# Fitting a minibinder to the tryptophan strand of a DUF6129 protein

A tryptophan on a β-strand marked this site on the DUF6129 domain-containing protein from Rhodomicrobium, with a histidine loop and an acidic stretch nearby. The starting binder had 67 residues. All structures and binding effects here were a prediction model's presumably reasonable guesses, and none was measured.

Target sequence: MAFSAEDLAGIDAVLSAAEAGAEAIAALRARFPGLSITLCDPSDVDTEDPFKEYERFDLHLVNGAGHCWQLTRDSNAATGIVVVKRKISG

Starting binder: SLPTVFIKGPKVTVIRENGKFIITLIDENGKTETVEVPAEPGYEAKEKPQPDNDNPYPVVIIKKKKQ

The two are predicted to dock like this:
């Protein structure tokens, strides 16, 4: 239900190491079976601050049951995650 | 302001009517659910496929437009 510090450390490890979105999602699913995981474009969440930033990804948390979720910064309320592959622009 | 909202399922559509976004979801059993989100000024509804999971269901995202 809520994310433990151990859960967050596991997510950190995957998102710090993965180079591609498909790789990250596959690793997260293997480590956290049943976790709600969504991969999005940067423009889908660009008015929200990420929960945590990584070199290649941003992590957002979501709260909700069933089919409707909202972004949250509260890991104690979170039920799933949204992963965004960072856009390199310059 | 409203947080960004995701509605995800095997079949999901959105319309804007009477100052609301009305999202219709049909689940795997064929049951219809309706979600209503206020269409506040500066908010948009986006429809996106989700190829990043075992069930790559489409998603509707209700979010604030970036200025």
């Amino acid at each position: 239900m809520a994310f433990s510090a151990e859960d967050l450390a596991g997510i950190d490890a995957v998102l710090s190491a993965a180079e591609a979105g498909a790789e990250a999602i596959a690793a997260l699913r293997a480590r956290f079976p049943g976790l709600s995981i969504t991969l999005c474009d940067p423009s889908d969440v660009d008015t929200e601050d990420p929960f945590k930033e990584y070199e290649r990804f941003d992590l957002h948390l979501v709260n909700g049951a069933g089919h409707c979720w909202q972004l949250t910064r509260d890991s104690n309320a979170a039920t799933g995650i949204v992963v965004v592959k960072r856009k390199i622009s310059g | 302001s409203l947080p960004t909202v995701f509605i995800k399922g095997p079949k999901v559509t959105v319309i804007r009517e009477n100052g609301k976004f009305i999202i219709t979801l049909i689940d795997e059993n064929g049951k219809t659910e309706t979600v209503e989100v206020p269409a506040e000024p500066g908010y948009e509804a986006k429809e996106k496929p989700q190829p990043d999971n075992d069930n790559p269901y489409p998603v509707v995202i209700i979010k604030k437009k970036k200025q």

Binder T4, F6 and K8 paired backbone to backbone with target L71, W69 and H67, respectively, while binder K46, K48 and K63 formed salt bridges to the acidic stretch. Each trial made several replacements in the incumbent, the best binder so far, so any explanation resting on one position was an inference.

## The histidine loop and the acidic stretch

Trial 1 combined G9N with N53W and came out behind in the prediction. In one binder loop, N9 settled against target H67, which the glycine had only grazed. In another, position 53 made no lasting contact either way. The added contact did not explain the loss, though the loop may have needed glycine's backbone freedom.

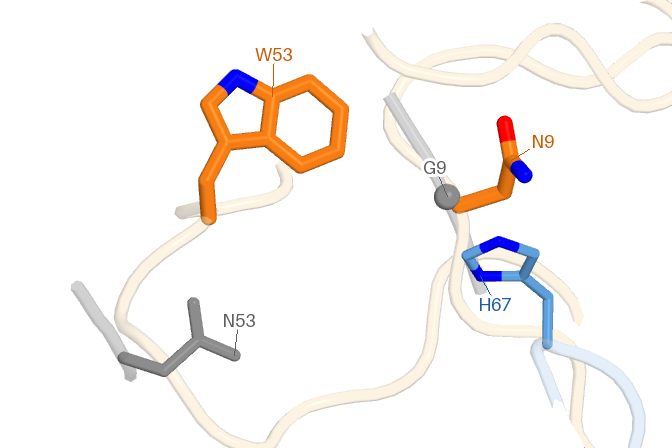
G9N and N53W with target H67, the old binder laid onto the new pose, showing old side chains in gray, new ones in orange and target residues in blue. Each close-up shows one of several predicted models, with close polar atoms joined by dashes; only those that persist from model to model count as bonds in the text.

In trial 2, I61V and K63I lowered predicted affinity. On the binder's sixth strand, I61 and K63 had both rested against target D44, and K63 had formed a salt bridge with target D46. Neither new residue kept a contact. Valine was probably too short, and isoleucine offered no charge to an acidic surface.

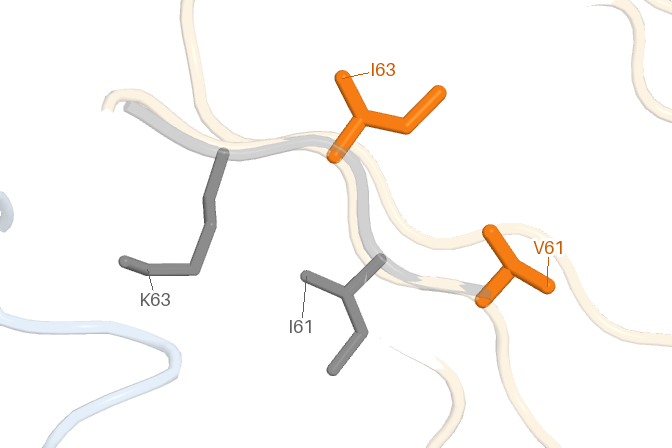
I61V and K63I, the old binder laid onto the new pose, with no target residue near enough to draw.

K46F with K65Y, trial 3, was disfavored by the calculation. From the fifth strand, binder K46 had hydrogen-bonded to target S43 and paired with the charge of target D44. Phenylalanine could do neither and lost contact. Binder Y65 also gave up the lysine's faint touch on target T47.

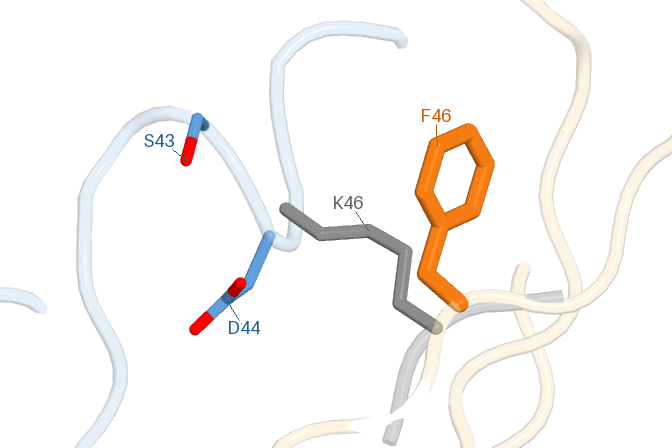
K46F with target S43 and D44.

Trial 4 introduced V5N, K8Q and L25H, and the result was expected to be a much weaker binder. Binder V5 had brushed target C68, W69 and Q70, binder K8 had hydrogen-bonded to target T38 and lain against target W69, and binder L25 had met target H67. The variant could not be placed reliably. Two hydrophobic strand residues turning polar may have unsettled the interface or the fold.

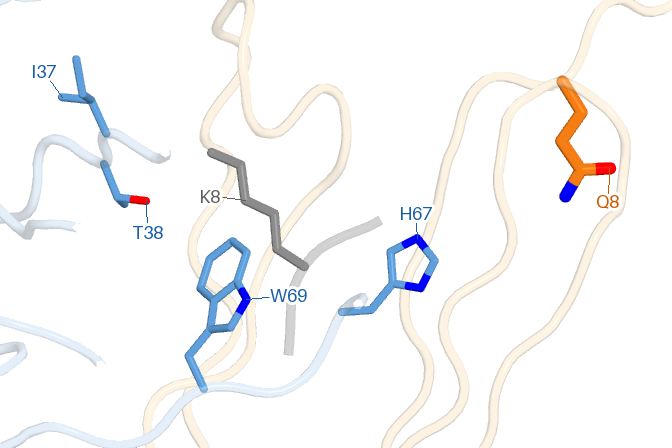
K8Q, the variant laid onto the earlier pose, with target I37, T38, H67 and W69.

## The paired strand and its hydrophobic patch

Trial 5, T4N plus K64A, was predicted to diminish binding. Binder N4 kept the backbone pairing with target L71 but traded threonine's hydrogen bonds to target E48 for one to the backbone of target D44, apparently a poor exchange. Binder A64 scarcely reached target T47, where the lysine had rested.

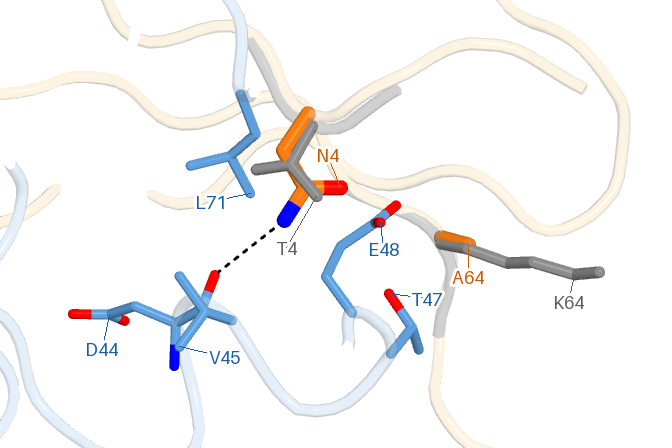
T4N and K64A among target D44, V45, T47, E48 and L71.

With P3I and T4I, trial 6 came out behind in the prediction. Binder position 3 lost its contact with target Q70. Binder I4 lay against target V45 and L71, but the hydrogen bonds to target E48 and L71 were gone. Both replacements tried at position 4 thus lost target E48, suggesting that threonine's hydroxyl and compact shape mattered together.

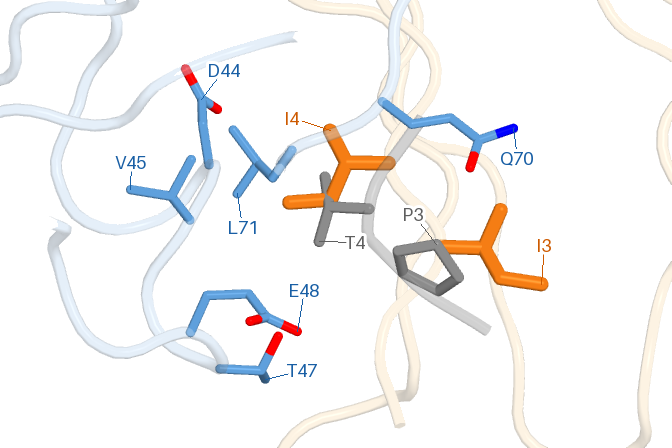
P3I and T4I with target D44, V45, T47, E48, Q70 and L71.

F6W and D52T gave trial 7 a lower predicted affinity. On the first strand, binder F6 had nestled among target C40, V45, L71 and V82. Tryptophan kept the backbone pairing but lay against target T38, C40, D44 and W69 instead, perhaps too bulky for the original hydrophobic seat. Binder loop position 52 had no stable contact before or after.

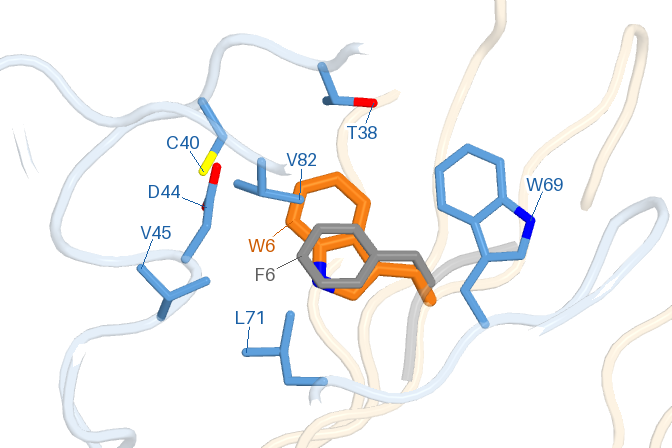
F6W with target T38, C40, D44, V45, W69, L71 and V82.

Trial 8 paired F6D with K63Q, which the calculation strongly disfavored. No trustworthy complex emerged, but the old contacts suggested two costs: a carboxylate facing the hydrophobic patch, and no positive charge to meet target D46.

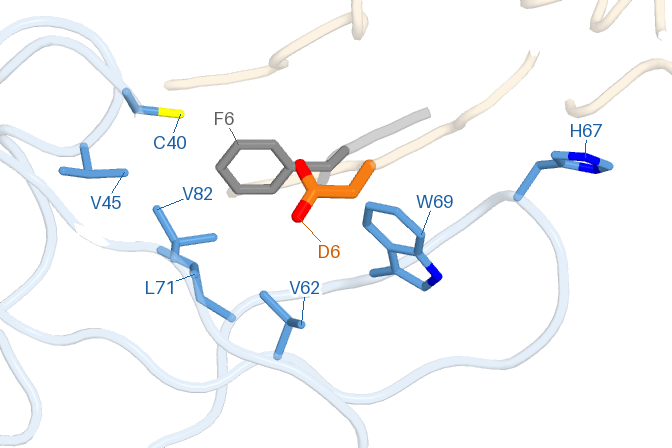
F6D, the variant laid onto the earlier pose, near target C40, V45, W69, L71 and V82.

The trial 9 variant, carrying F6N, I7W and K63R, was expected to be a far weaker binder. It had no dependable pose either. Arginine preserved the charge that had faced target D46, so suspicion fell more on polar N6 at the hydrophobic patch, or on bulky W7 where binder I7 had skimmed target H67 and C68.

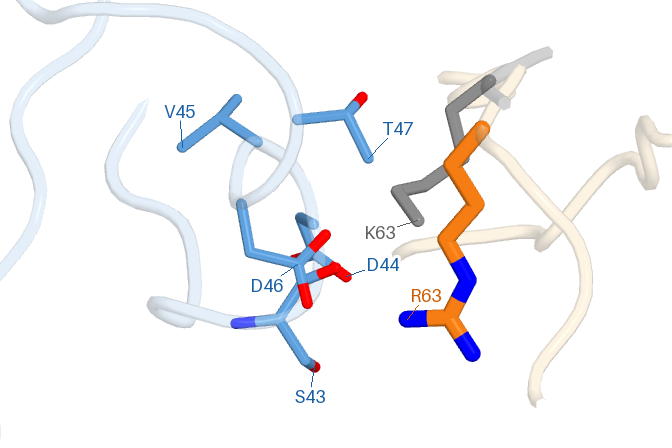
K63R, the variant laid onto the earlier pose, beside target S43 through T47.

Trial 10 brought F6L, N55V and K64A, and it came out ahead in the prediction. Binder L6 kept the backbone bond to target W69 and touched target C40 and L71, though no longer V45 or V82. Nearby, binder I7 gained target C68, and binder K8 bonded to the backbone of target I37. A smaller residue that stayed hydrophobic may have let the strand seat better.

Binder V55, like the asparagine, had no persistent contact, and A64 loosened the touch on target T47. K64A had also been part of the losing trial 5, so its own effect was unclear. All three replacements passed into the new incumbent.

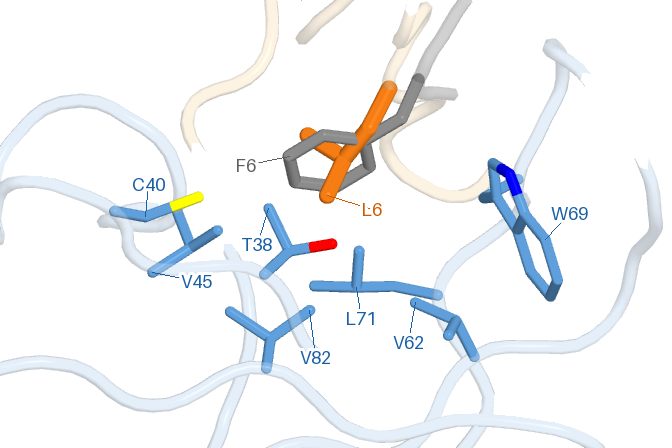
F6L with target T38, C40, V45, V62, W69, L71 and V82.

## Around the target's histidine and tryptophan

In trial 11, L25F and E33Q were predicted to boost binding. On the third strand, binder F25 lay against target H67 as leucine had, possibly giving the histidine ring a broader, flatter partner. On the fourth, binder Q33 lost the glutamate's marginal contact with that histidine, while binder E28 gained a hydrogen bond to it. Binder L6 shifted from target C40 and L71 to target T38. Both replacements were carried forward.

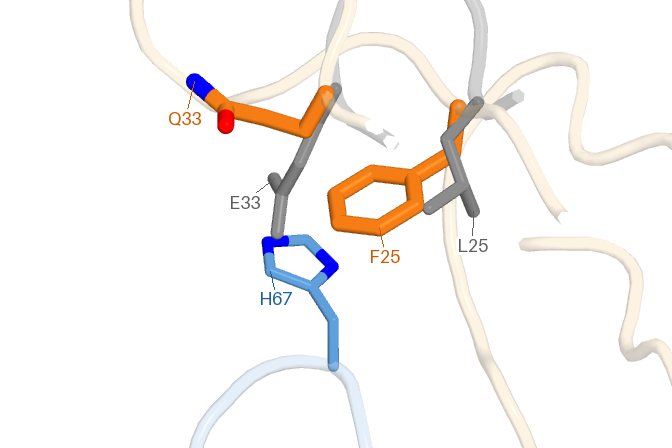
L25F and E33Q with target H67.

K8F and E40A, in trial 12, were favored by the calculation. Binder K8 had hydrogen-bonded to target S36, I37 and T38. Phenylalanine gave those bonds up and spread against target T38, H67 and W69, keeping the backbone bonds to the histidine. A ring apparently suited these aromatic neighbors better than a flexible, charged chain.

Binder L6 also regained target L71, and the backbones of binder G9 and P56 bonded to target H67 and T38, respectively. Binder loop position 40 stayed out of steady contact. This variant became the incumbent.

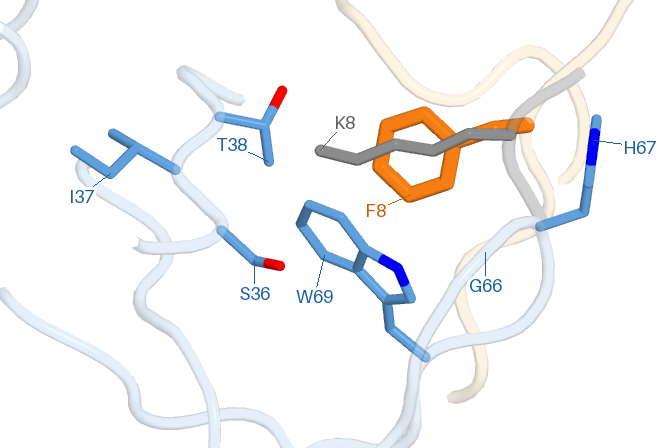
K8F with target S36, I37, T38, G66, H67 and W69.

## The binder loop beside target C40

Trial 13 made V55N and P58S, and predicted affinity was much lower. Binder P58 had leaned on target C40, and serine did not. Farther off, binder L6 lost target L71, F8 lost target T38, and G9 lost its bond to target H67. Position 55 held no contact in either form, so any effect there was presumably indirect.

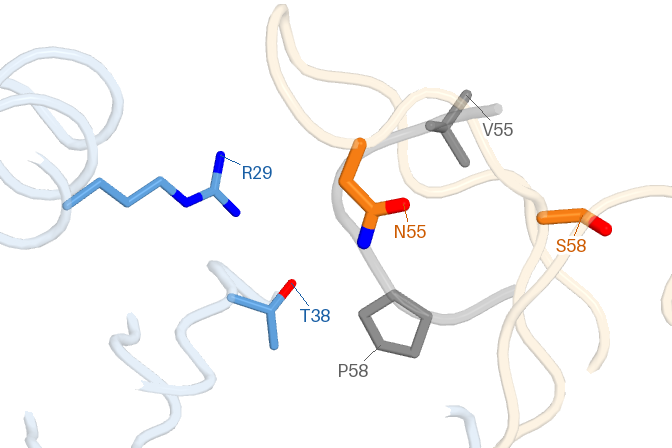
V55N and P58S, the old binder laid onto the new pose, with target R29 and T38.

Trial 14 coupled P51K with P58S and fell behind in the prediction. The same contacts disappeared, despite a new salt bridge from binder D52 to target R29, and neither residue at binder position 51 engaged the target. The shared losses suggested that P58 braced the interface. The steeper drop in trial 13 hinted that V55 mattered too.

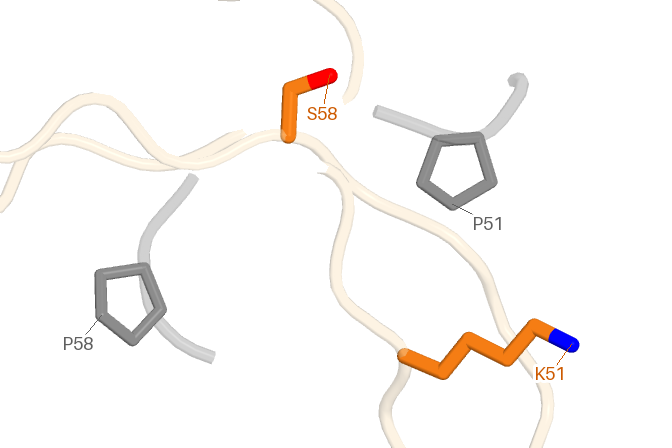
P51K and P58S, the old binder laid onto the new pose, with no target residue within drawing range.

## The central contacts and their flanking loops

F25D, V35R and K46T, tested in trial 15, were predicted to diminish binding sharply. Binder D25 exchanged ring packing on target H67 for a hydrogen bond, while binder F8 and G9 each lost a backbone bond to that histidine. Binder R35 newly reached target C68, but T46 lost target S43 and D44. As in trial 3, removing that lysine accompanied a decline.

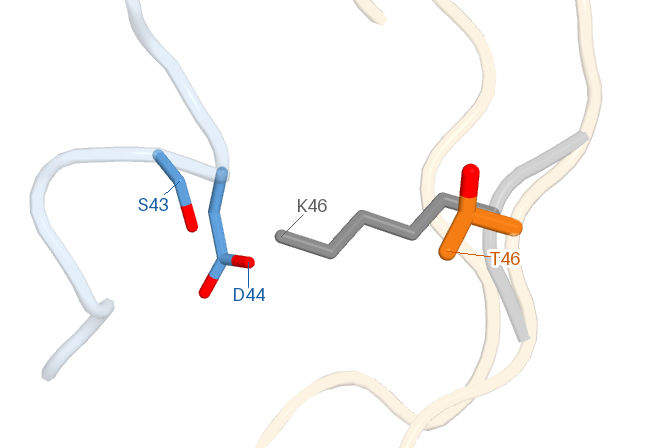
K46T with target S43 and D44.

Trial 16 restored two starting residues through L6F and F8K, and it came out far behind in the prediction. Binder F6 recovered its broad seat on target C40, V45, L71 and V82. Binder K8 still lay against target W69 but lacked the ring's packing on target T38 and H67. Wider contact at position 6 was therefore not enough, and the result supported L6 and F8 as a pair without separating them.

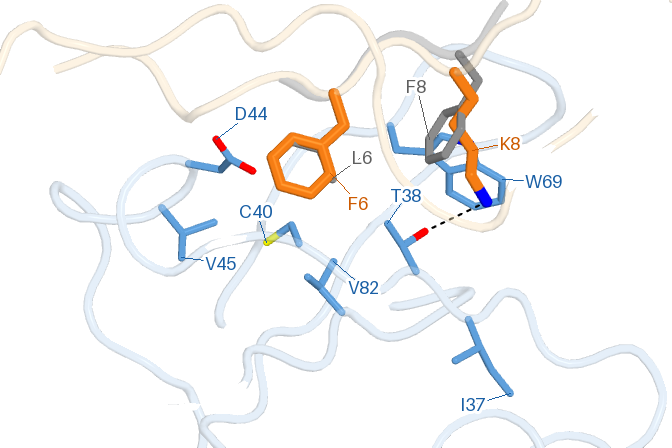
L6F and F8K with target I37, T38, C40, D44, V45, W69 and V82.

With P51K and V60I, the trial 17 variant was expected to be a weaker binder. Neither position, one in a loop and one on the sixth strand, held the target before or after, so their contacts offered no explanation. Elsewhere, binder D54 gained a salt bridge to target R29, but binder L6, I7 and F8 lost target L71, C68 and T38, respectively.

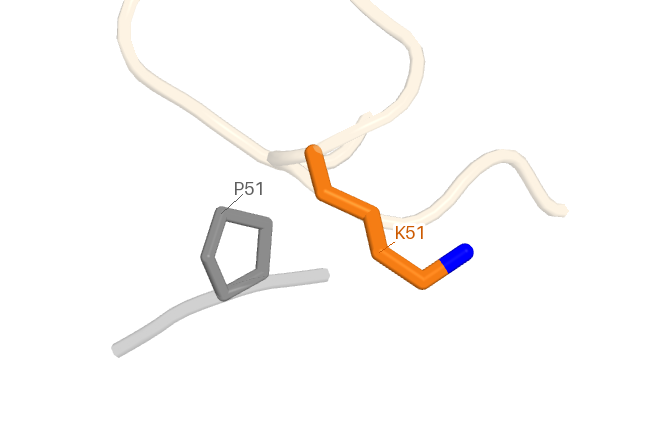
P51K, the old binder laid onto the new pose, with no target residue close enough to show.

Trial 18 combined G9E, P10F and E28L and was heavily disfavored by the calculation. All three loop residues had bordered target H67, with binder G9 bonded through its backbone and the others just in reach. The variant could not be positioned with confidence. Losing both glycine and proline may have reshaped the turn after binder F8.

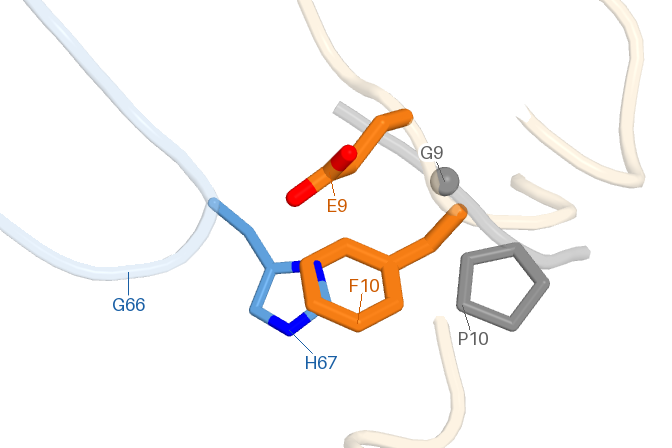
G9E and P10F, the variant laid onto the earlier pose, with target G66 and H67.

## The interface as a whole

The best design was the incumbent from trial 12, carrying F6L, K8F, L25F, E33Q, E40A, N55V and K64A. Its predicted affinity was far higher than the starting binder's, and its interface was modelled with confidence.

Final binder: SLPTVLIFGPKVTVIRENGKFIITFIDENGKTQTVEVPAAPGYEAKEKPQPDNDVPYPVVIIKAKKQ

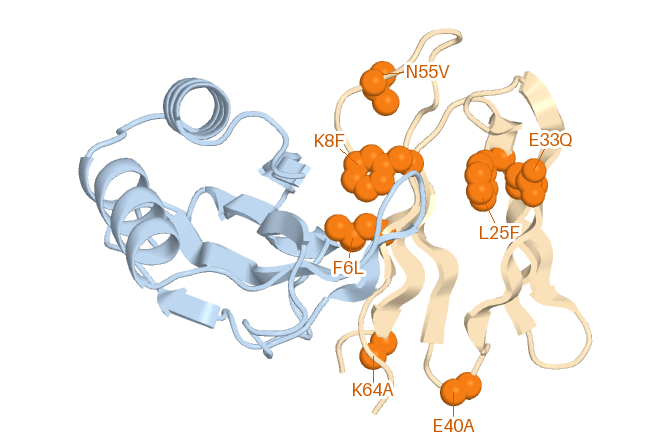
The final complex, with the target in pale blue, the binder in pale orange and side chains that differ from the start as orange spheres.

The predictions favored a binder whose backbone paired with target L71, W69 and H67. Along that segment they preferred threonine at position 4 for target E48, a medium-sized hydrophobic residue at 6, an aromatic ring at 8 and glycine at 9. The favored design also set F25 against target H67 and P58 against target C40. It met the acidic stretch with I61 and lysines at 46, 48 and 63, although K48 was never varied.

The calculation disfavored variants with polar or oversized residues at binder position 6, polar residues at 25, serine at 58, or replacements of G9, K46 or K63, always in company with other changes. New salt bridges at the edge did not make up, in these predictions, for lost packing along the paired strand.